Redesigning a minibinder against a Natrinema protein

The target is a halobacterial output domain-containing protein from Natrinema.

Target sequence: MPVVSPVQTKLPSIAIVESVAAHEGVDPVDLEVPLYDVIDPDALDTLLQGASKDEPTEPLEIEFTYVGYDVTVTRDGAVHVTESG

Starting binder: SIISLEEAFEFVLEYMKDKYILILVIEDKKENMFTIRFRRKKDPKRIIDIGVQIYLDKNGFLIIKLEKIEGKNRLIIRFPASEKLFLEALKIIN

Co-folded model of the target and the binder:
């Protein structure tokens, strides 16, 4: 499934919660573990927005485990979720 | 501004020394890489280590890889070596 462009979409932190909730088959508000218990969502959003504009191809990637899923977020705000197994 | 492997290494050591204990430093000159491990001083009942690798990638970017090490928890952040991004990445980890 193609990833929605970060320029025209929600914050990465919100995209993470929505993607994990979709995998769980629940509404985001019904996730038993809030994202802020795992990482600082504001810091994550700030990092992705504050990445240097001078080098748009510079690598930036965040990987973590949340609600039993492996979550990867890349510079463009693309969110990839897979089950941790 | 961080412009070399050695400058990035010295910046990381200098910035981390206040709140972290240096556990390990490995320099791999063949791979143009430093591997460093720190242990957080705050809240010593929770053992939290920060792994840092500093290396040149295949495209010539100088990269910092941060890893929060706490039991089974996994949090990894890779970014171009800059003071700004390093400080922002530490906020995510802490």

Every structure and every verdict on binding here comes from computation rather than experiment.

The first design swaps Glu88→His/Ala89→Leu in the binder's second helix, and the modelled interaction gets much weaker. Leu89 leans on the target's Leu47, which alanine only grazed, but His88 gives up glutamate's contact with that residue. Nearby, the binder's Ile92 loses the target's Ile39, Leu44 and Leu47. The bulkier leucine may be propping the helix away from this hydrophobic patch.

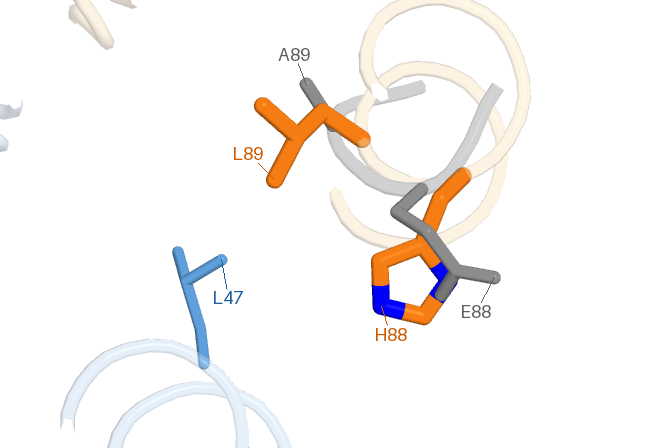
Glu88→His/Ala89→Leu beside the target's Leu47, with the old binder laid onto the new pose, old side chains gray, new ones orange and target residues blue. Here and below, any dashes link polar atoms that lie close in one sampled model; only those that persist from model to model count as bonds in the text.

Phe79→Tyr/Glu88→Arg is inferior by the score. Tyr79, on the binder's fifth strand, settles against the target's Leu60, which phenylalanine only brushed, and Arg88 keeps the contact with the target's Leu47. These contacts do not explain the decline, and the starting binder remains the incumbent.

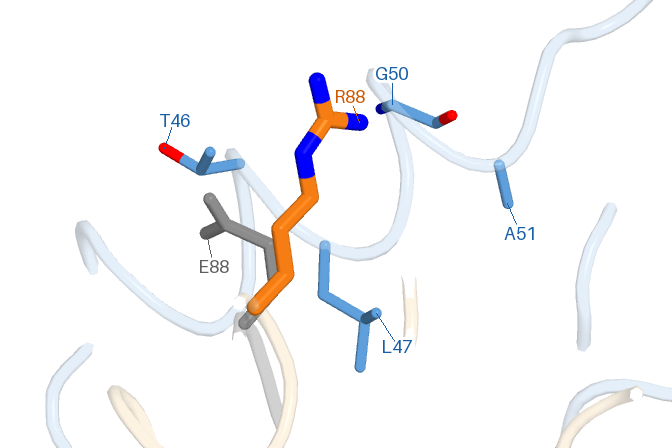
Glu88→Arg with the target's Thr46, Leu47, Gly50 and Ala51.

Lys91→Ser/Ile92→Tyr, near the end of the second helix, is disfavored by the calculation. Serine drops lysine's faint contacts with the target's Asp40 and Ala43. Tyr92 still meets the target's Ala43, Leu44 and Leu47 but misses Ile39, and the binder's Phe61 and Ile63 come away from the target's Pro59. A large ring may fit this patch only by shifting the binder.

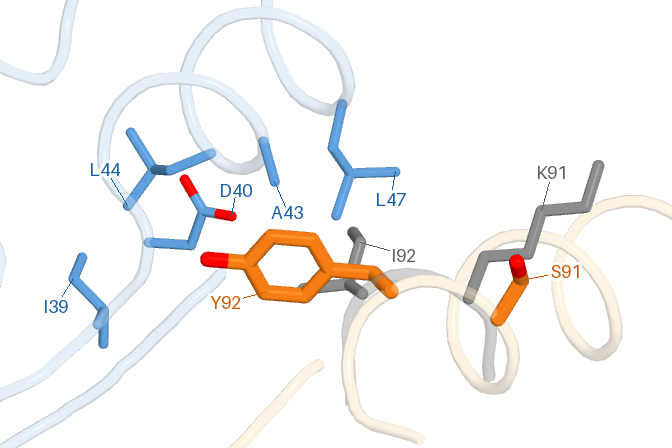
Lys91→Ser/Ile92→Tyr near the target's Ile39, Ala43, Leu44 and Leu47, with the old binder laid onto the new pose.

Arg78→Lys/Ile92→Leu is predicted to be harmless, though no improvement. Lys78 keeps the fifth strand's backbone hydrogen bond and salt bridge to the target's Glu61, while losing arginine's bridge to Glu63. Leu92 stays in the target's hydrophobic patch, trading Leu47 for Ile62. Both swaps conserve the chemistry, which probably explains the tie. Neither is kept.

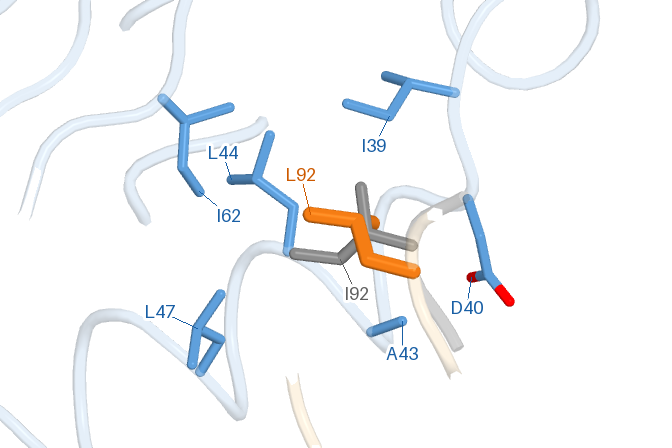
Ile92→Leu among the target's Ile39, Ala43, Leu44, Leu47 and Ile62.

With Glu88→Pro/Asn94→Gln, the modelled interaction gets stronger. Pro88 rests against the target's Thr46 as well as Leu47, and along the same binder helix Ala89 now meets the target's Leu47 and Leu85 reaches Gly50. Proline often disturbs helices, but here its compact ring may let the two surfaces sit closer. Residue 94, the binder's tail, makes no lasting contact before or after, though its share cannot be separated out. This design becomes the incumbent.

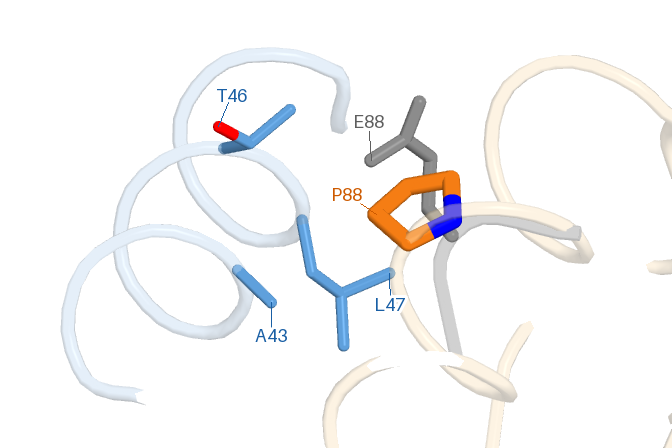
Glu88→Pro with the target's Ala43, Thr46 and Leu47.

Phe61→His/Leu85→Tyr/Ile92→Ala leaves the score essentially unchanged. His61, on the binder's fourth strand, keeps the target's Pro59 but lets go of Thr57 and Glu58, while Tyr85 stays on Leu47 and adds a hydrogen bond to Glu58. Ala92 no longer reaches the target's Leu44 or Leu47, but its backbone bonds to that of Asp40. Gains and losses may cancel, and the incumbent stays.

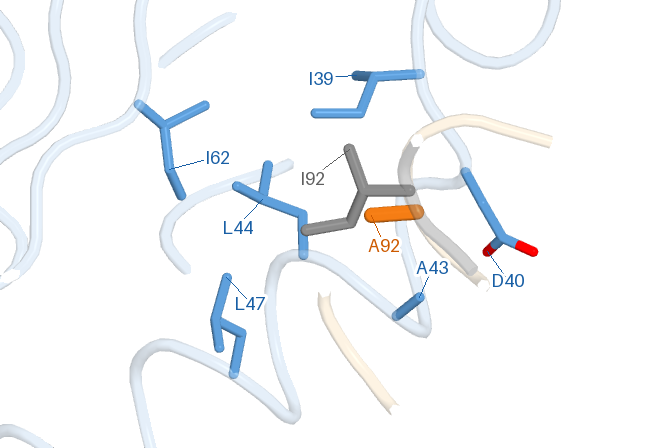
Ile92→Ala with the target's Ile39, Asp40, Ala43, Leu44 and Leu47.

The predicted effect of Ile77→Leu/Ala89→Asn is strongly negative. The calculation cannot place this binder reliably, so there are no new contacts to read. In the incumbent, Ile77 lies against the target's Ile62 and Ala89 against its Leu47. Reshaping one hydrophobic contact or making the other larger and polar could each be responsible.

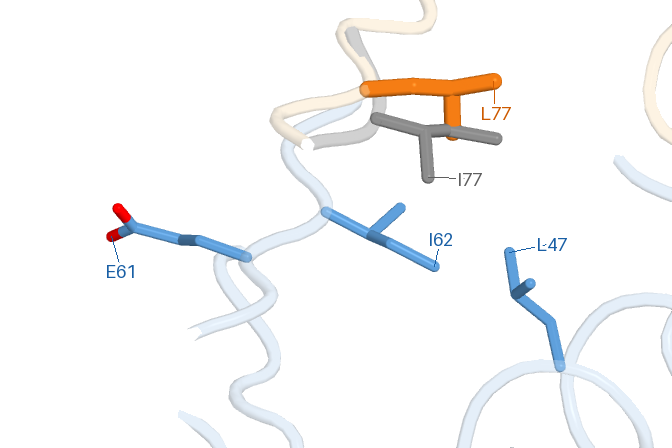
Ile77→Leu near the target's Leu47, Glu61 and Ile62.

Ile76→Thr/Arg78→Tyr, both on the fifth strand, is predicted to be harmful. The two residues keep their backbone bonds to the target's Glu63 and Glu61, and Tyr78 replaces the salt bridge to Glu61 with a hydrogen bond and ring packing. However, the binder's Arg74 loses both its salt bridge to the target's Glu63 and its backbone bond to Thr65. The pairing of binder strand with target strand seems to fray at that end.

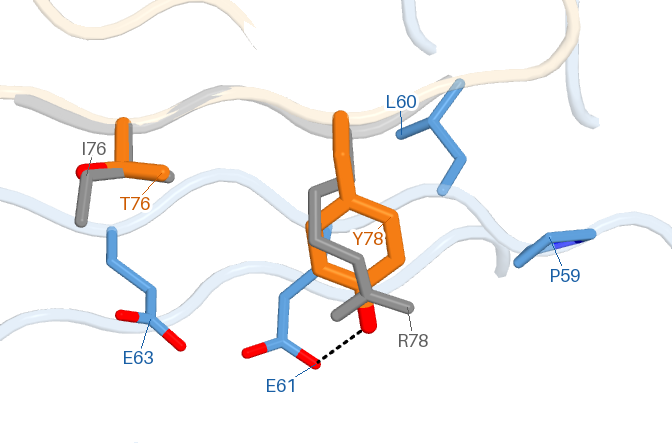
Ile76→Thr/Arg78→Tyr across from the target's Pro59, Leu60, Glu61 and Glu63.

Ile76→Ser/Leu85→Phe/Ala89→Leu is far inferior by the score. Ser76 preserves the backbone bond to the target's Glu63, and Leu89 reaches Leu60 as well as Leu47. But Phe85 only skims the target's Leu47, where leucine sat firmly, and the binder's Leu75 loses the target's Ile39. As in the first design, enlarging Ala89 accompanies lost packing elsewhere, which suggests crowding.

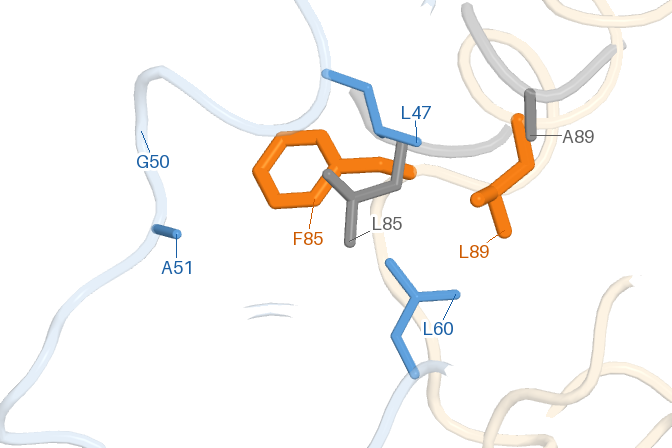
Leu85→Phe/Ala89→Leu with the target's Leu47, Gly50, Ala51 and Leu60.

Phe61→Met/Ile63→Val/Ile77→Val makes the modelled interaction weaker. Met61 holds the target's Pro59 but not Thr57 or Glu58, Val63 scarcely reaches Pro59, and Val77 keeps the contact with Ile62. The binder's Phe79 also slips off the target's Leu60. Trimming these side chains together probably leaves the target's loop too thinly covered.

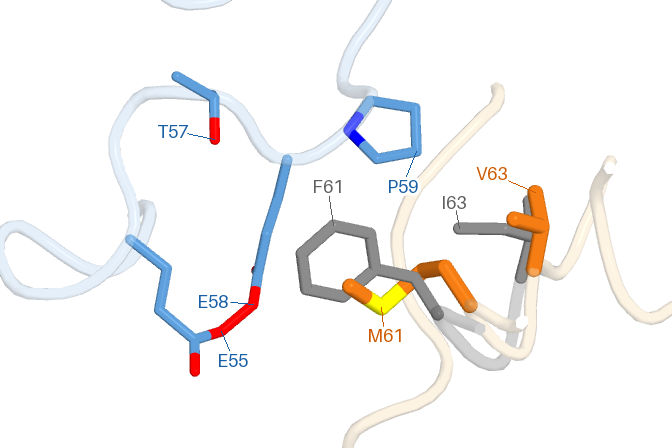
Phe61→Met/Ile63→Val beside the target's Thr57, Glu58 and Pro59.

Ile76→Thr/Pro88→Glu is strongly disfavored by the calculation. Glu88, the starting residue, touches the target's Leu47 but loses Thr46. Thr76 keeps its backbone bond, yet the binder's Arg74 again loses its links to the target's Glu63 and Thr65. Both designs with Thr76 show this loss, hinting that isoleucine helps hold the strand in place. The larger drop here also fits a benefit from Pro88.

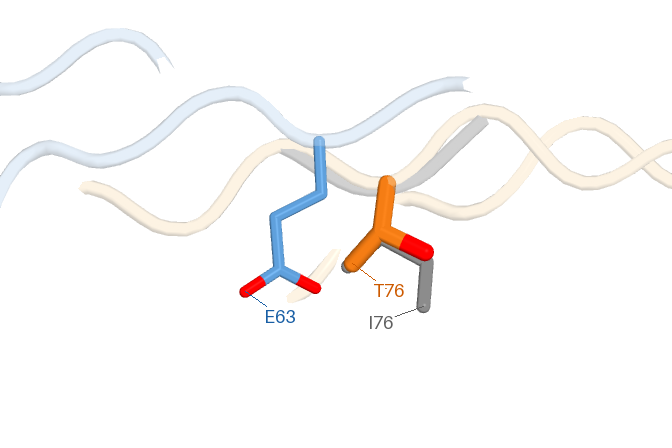
Ile76→Thr opposite the target's Glu63.

For Phe61→Ile/Phe79→Gln, the predicted effect is negative. Ile61 retains only Pro59 of the target loop that phenylalanine covered, and polar Gln79 makes just glancing contact with the target's Leu60. The binder's Ala89 also leaves the target's Leu47. Removing both aromatic rings likely costs nonpolar contact that the replacements cannot supply.

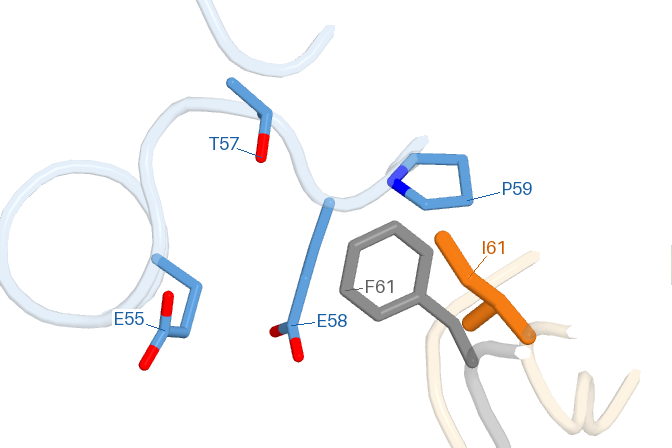
Phe61→Ile near the target's Thr57, Glu58 and Pro59.

The modelled interaction gets much weaker with Arg74→Phe/Arg78→Asn/Pro88→Trp. Phe74 spreads over the target's Glu63, Phe64, Thr65 and Asp70, and Trp88 adds contact with its Ala43. The backbone bonds at binder positions 74 and 78 survive, but the salt bridges to the target's Glu63 and Glu61 go, and the binder's Ala89 comes off the target's Leu47. Extra aromatic surface seems a poor trade for positive charge facing an acidic strand, and tryptophan may also crowd the helix.

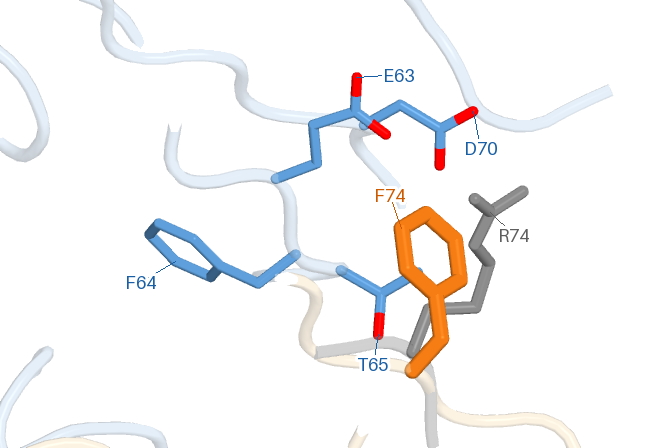
Arg74→Phe against the target's Glu63, Phe64, Thr65 and Asp70.

Ile54→Arg/Ile63→Met/Asn73→Gly is predicted to be helpful. Met63 lies on the target's Pro59 as isoleucine did, Gly73 comes just within reach of its Thr65, and residue 54, on the binder's third strand, has no stable contact in either form. The gains appear elsewhere: the binder's Lys84 forms a salt bridge with the target's Asp54, and Ile92 and Gln94 hydrogen-bond to the target backbone at Asp40 and Tyr36. The binder's Arg74 loses its salt bridge and Phe79 its packing. A small shift in pose may underlie this, with no single swap identifiable as the cause. All three enter the new incumbent.

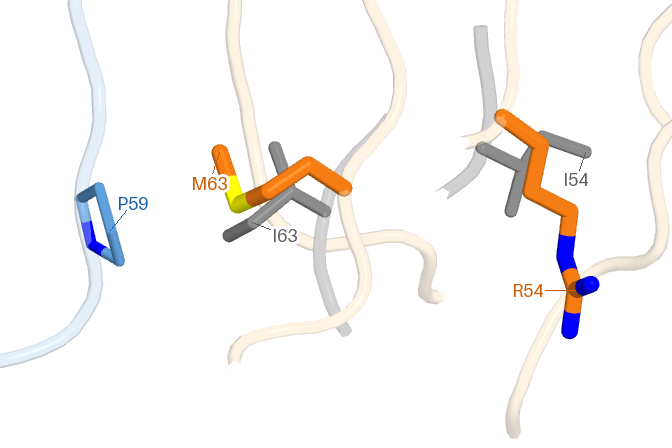
Ile54→Arg/Ile63→Met, shown with the target's Pro59.

Phe61→Tyr/Pro80→Asn is level with the incumbent by the score. Tyr61 covers the target's Glu58 and Pro59 just as phenylalanine did, and Asn80, on the fifth strand, adds a hydrogen bond to the existing contact with Glu58. Such a bond may only replace one to water. The swaps are not carried forward.

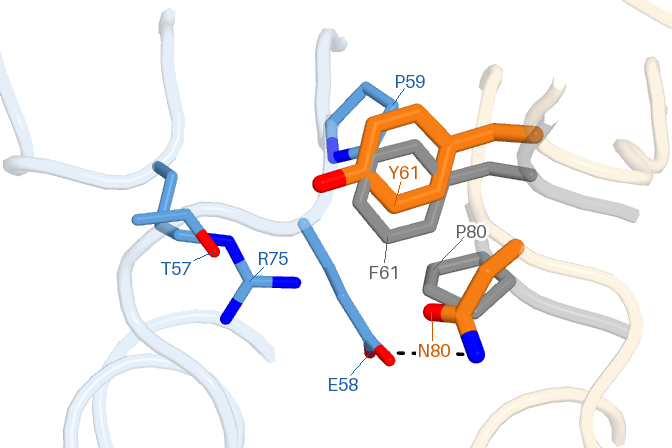
Phe61→Tyr/Pro80→Asn with the target's Thr57, Glu58, Pro59 and Arg75.

Ile76→Asn/Pro80→Arg/Ile92→Tyr has a large negative predicted effect. Asn76 gains a hydrogen bond to the target's Glu63 and Arg80 a salt bridge to its Glu58. Tyr92, however, loses the target's Ile39 and Leu47 and the backbone bond to Asp40, and the binder's Leu75 also leaves Ile39. The new polar links apparently cannot make up for disturbing the hydrophobic patch.

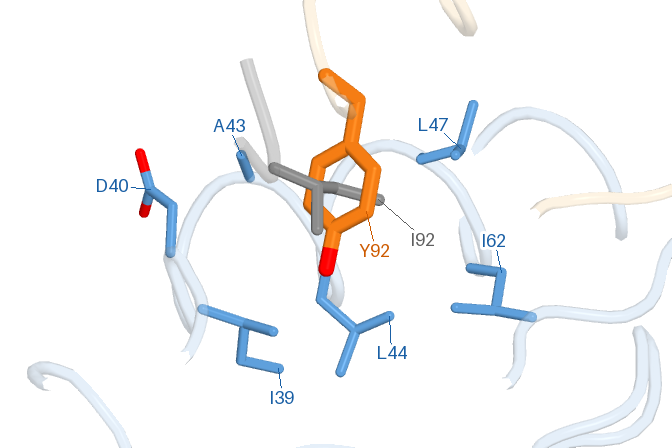
Ile92→Tyr with the target's Ile39, Asp40, Ala43, Leu44 and Leu47.

Leu75→Gln/Arg78→Tyr is predicted to be very harmful. Gln75 stays against the target's Ile39 and Phe64 and adds a hydrogen bond to the backbone of Val38, while Tyr78 lies across Glu61 and Glu63. The binder's Arg74 loses its backbone bond to the target's Thr65, and Gln94 its bond to Tyr36. Putting an amide among nonpolar side chains is plausibly costly, though Tyr78 may contribute.

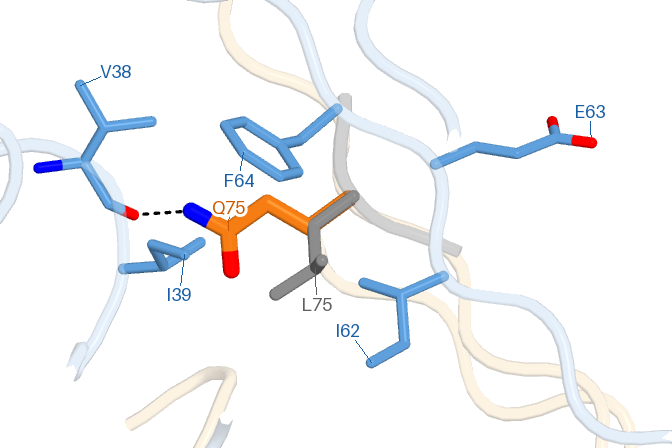
Leu75→Gln among the target's Val38, Ile39, Ile62 and Phe64.

The calculation heavily disfavors Leu75→His/Pro80→Leu/Pro88→Phe. His75 also bonds to the backbone of the target's Val38 and keeps Phe64, but it loses Ile39. Leu80 adds contact with the target's Pro59, and Phe88 presses on Thr46 and Leu47, which proline only grazes in the incumbent. The salt bridge from the binder's Lys84 to the target's Asp54 disappears. A polar residue at 75 is again a suspect, as is bulk at 88.

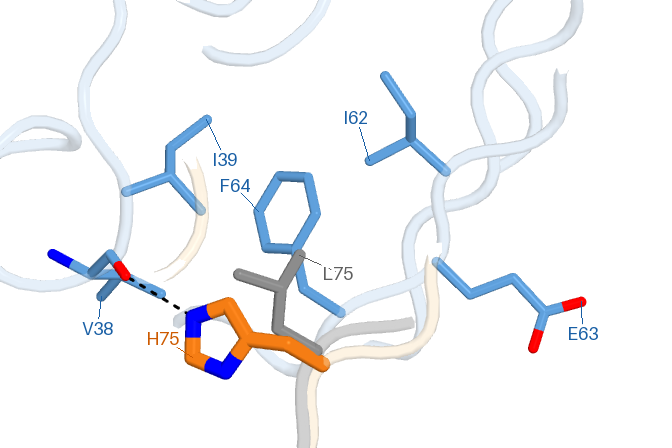
Leu75→His with the target's Val38, Ile39, Ile62 and Phe64.

The best design overall carries Ile54→Arg/Ile63→Met/Asn73→Gly/Glu88→Pro/Asn94→Gln. It is far superior to the starting binder by the score, and its interface is predicted with confidence.

Final binder: SIISLEEAFEFVLEYMKDKYILILVIEDKKENMFTIRFRRKKDPKRIIDIGVQRYLDKNGFLMIKLEKIEGKGRLIIRFPASEKLFLPALKIIQ

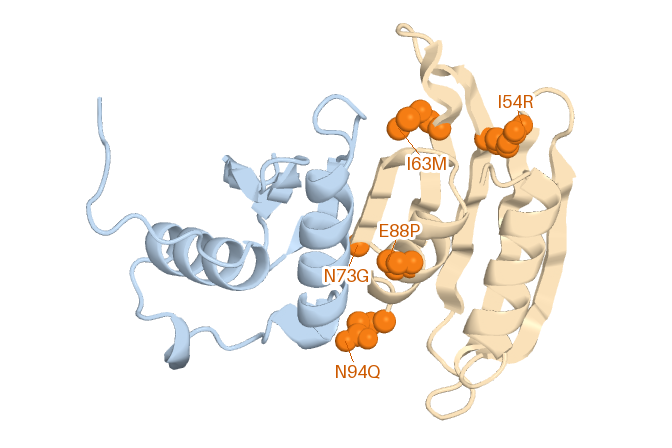
The whole final complex, with the target pale blue, the binder pale orange and side chains that differ from the start as orange spheres.

Against this target, the predictions favor a binder strand whose backbone, at positions 74, 76 and 78, pairs with the target's Thr65, Glu63 and Glu61. Positive side chains at 74 and 78 and isoleucine at 76 fare best, although the arginines' salt bridges come and go. Between them, the binder's Leu75 and Ile77 supply nonpolar contact with the target's Ile39, Phe64 and Ile62. Around the target's Pro59 and Leu60, the calculation prefers an aromatic ring at binder position 61, methionine or isoleucine at 63 and phenylalanine at 79.

On the binder's helix, the predictions favor an aliphatic residue at 92 for the target patch formed by Ile39, Ala43, Leu44 and Leu47, with compact Pro88 and Ala89 beside it. Lys84 and Gln94 add polar links to the target's Asp54 and Tyr36. Since the swaps always came in groups, the things to avoid are inferred from recurring patterns: polar residues at binder positions 75 and 76, tyrosine at 92, large rings at 88 and anything bigger than alanine at 89. New hydrogen bonds and salt bridges seem to offer little predicted benefit when they come at the expense of strand pairing or hydrophobic fit.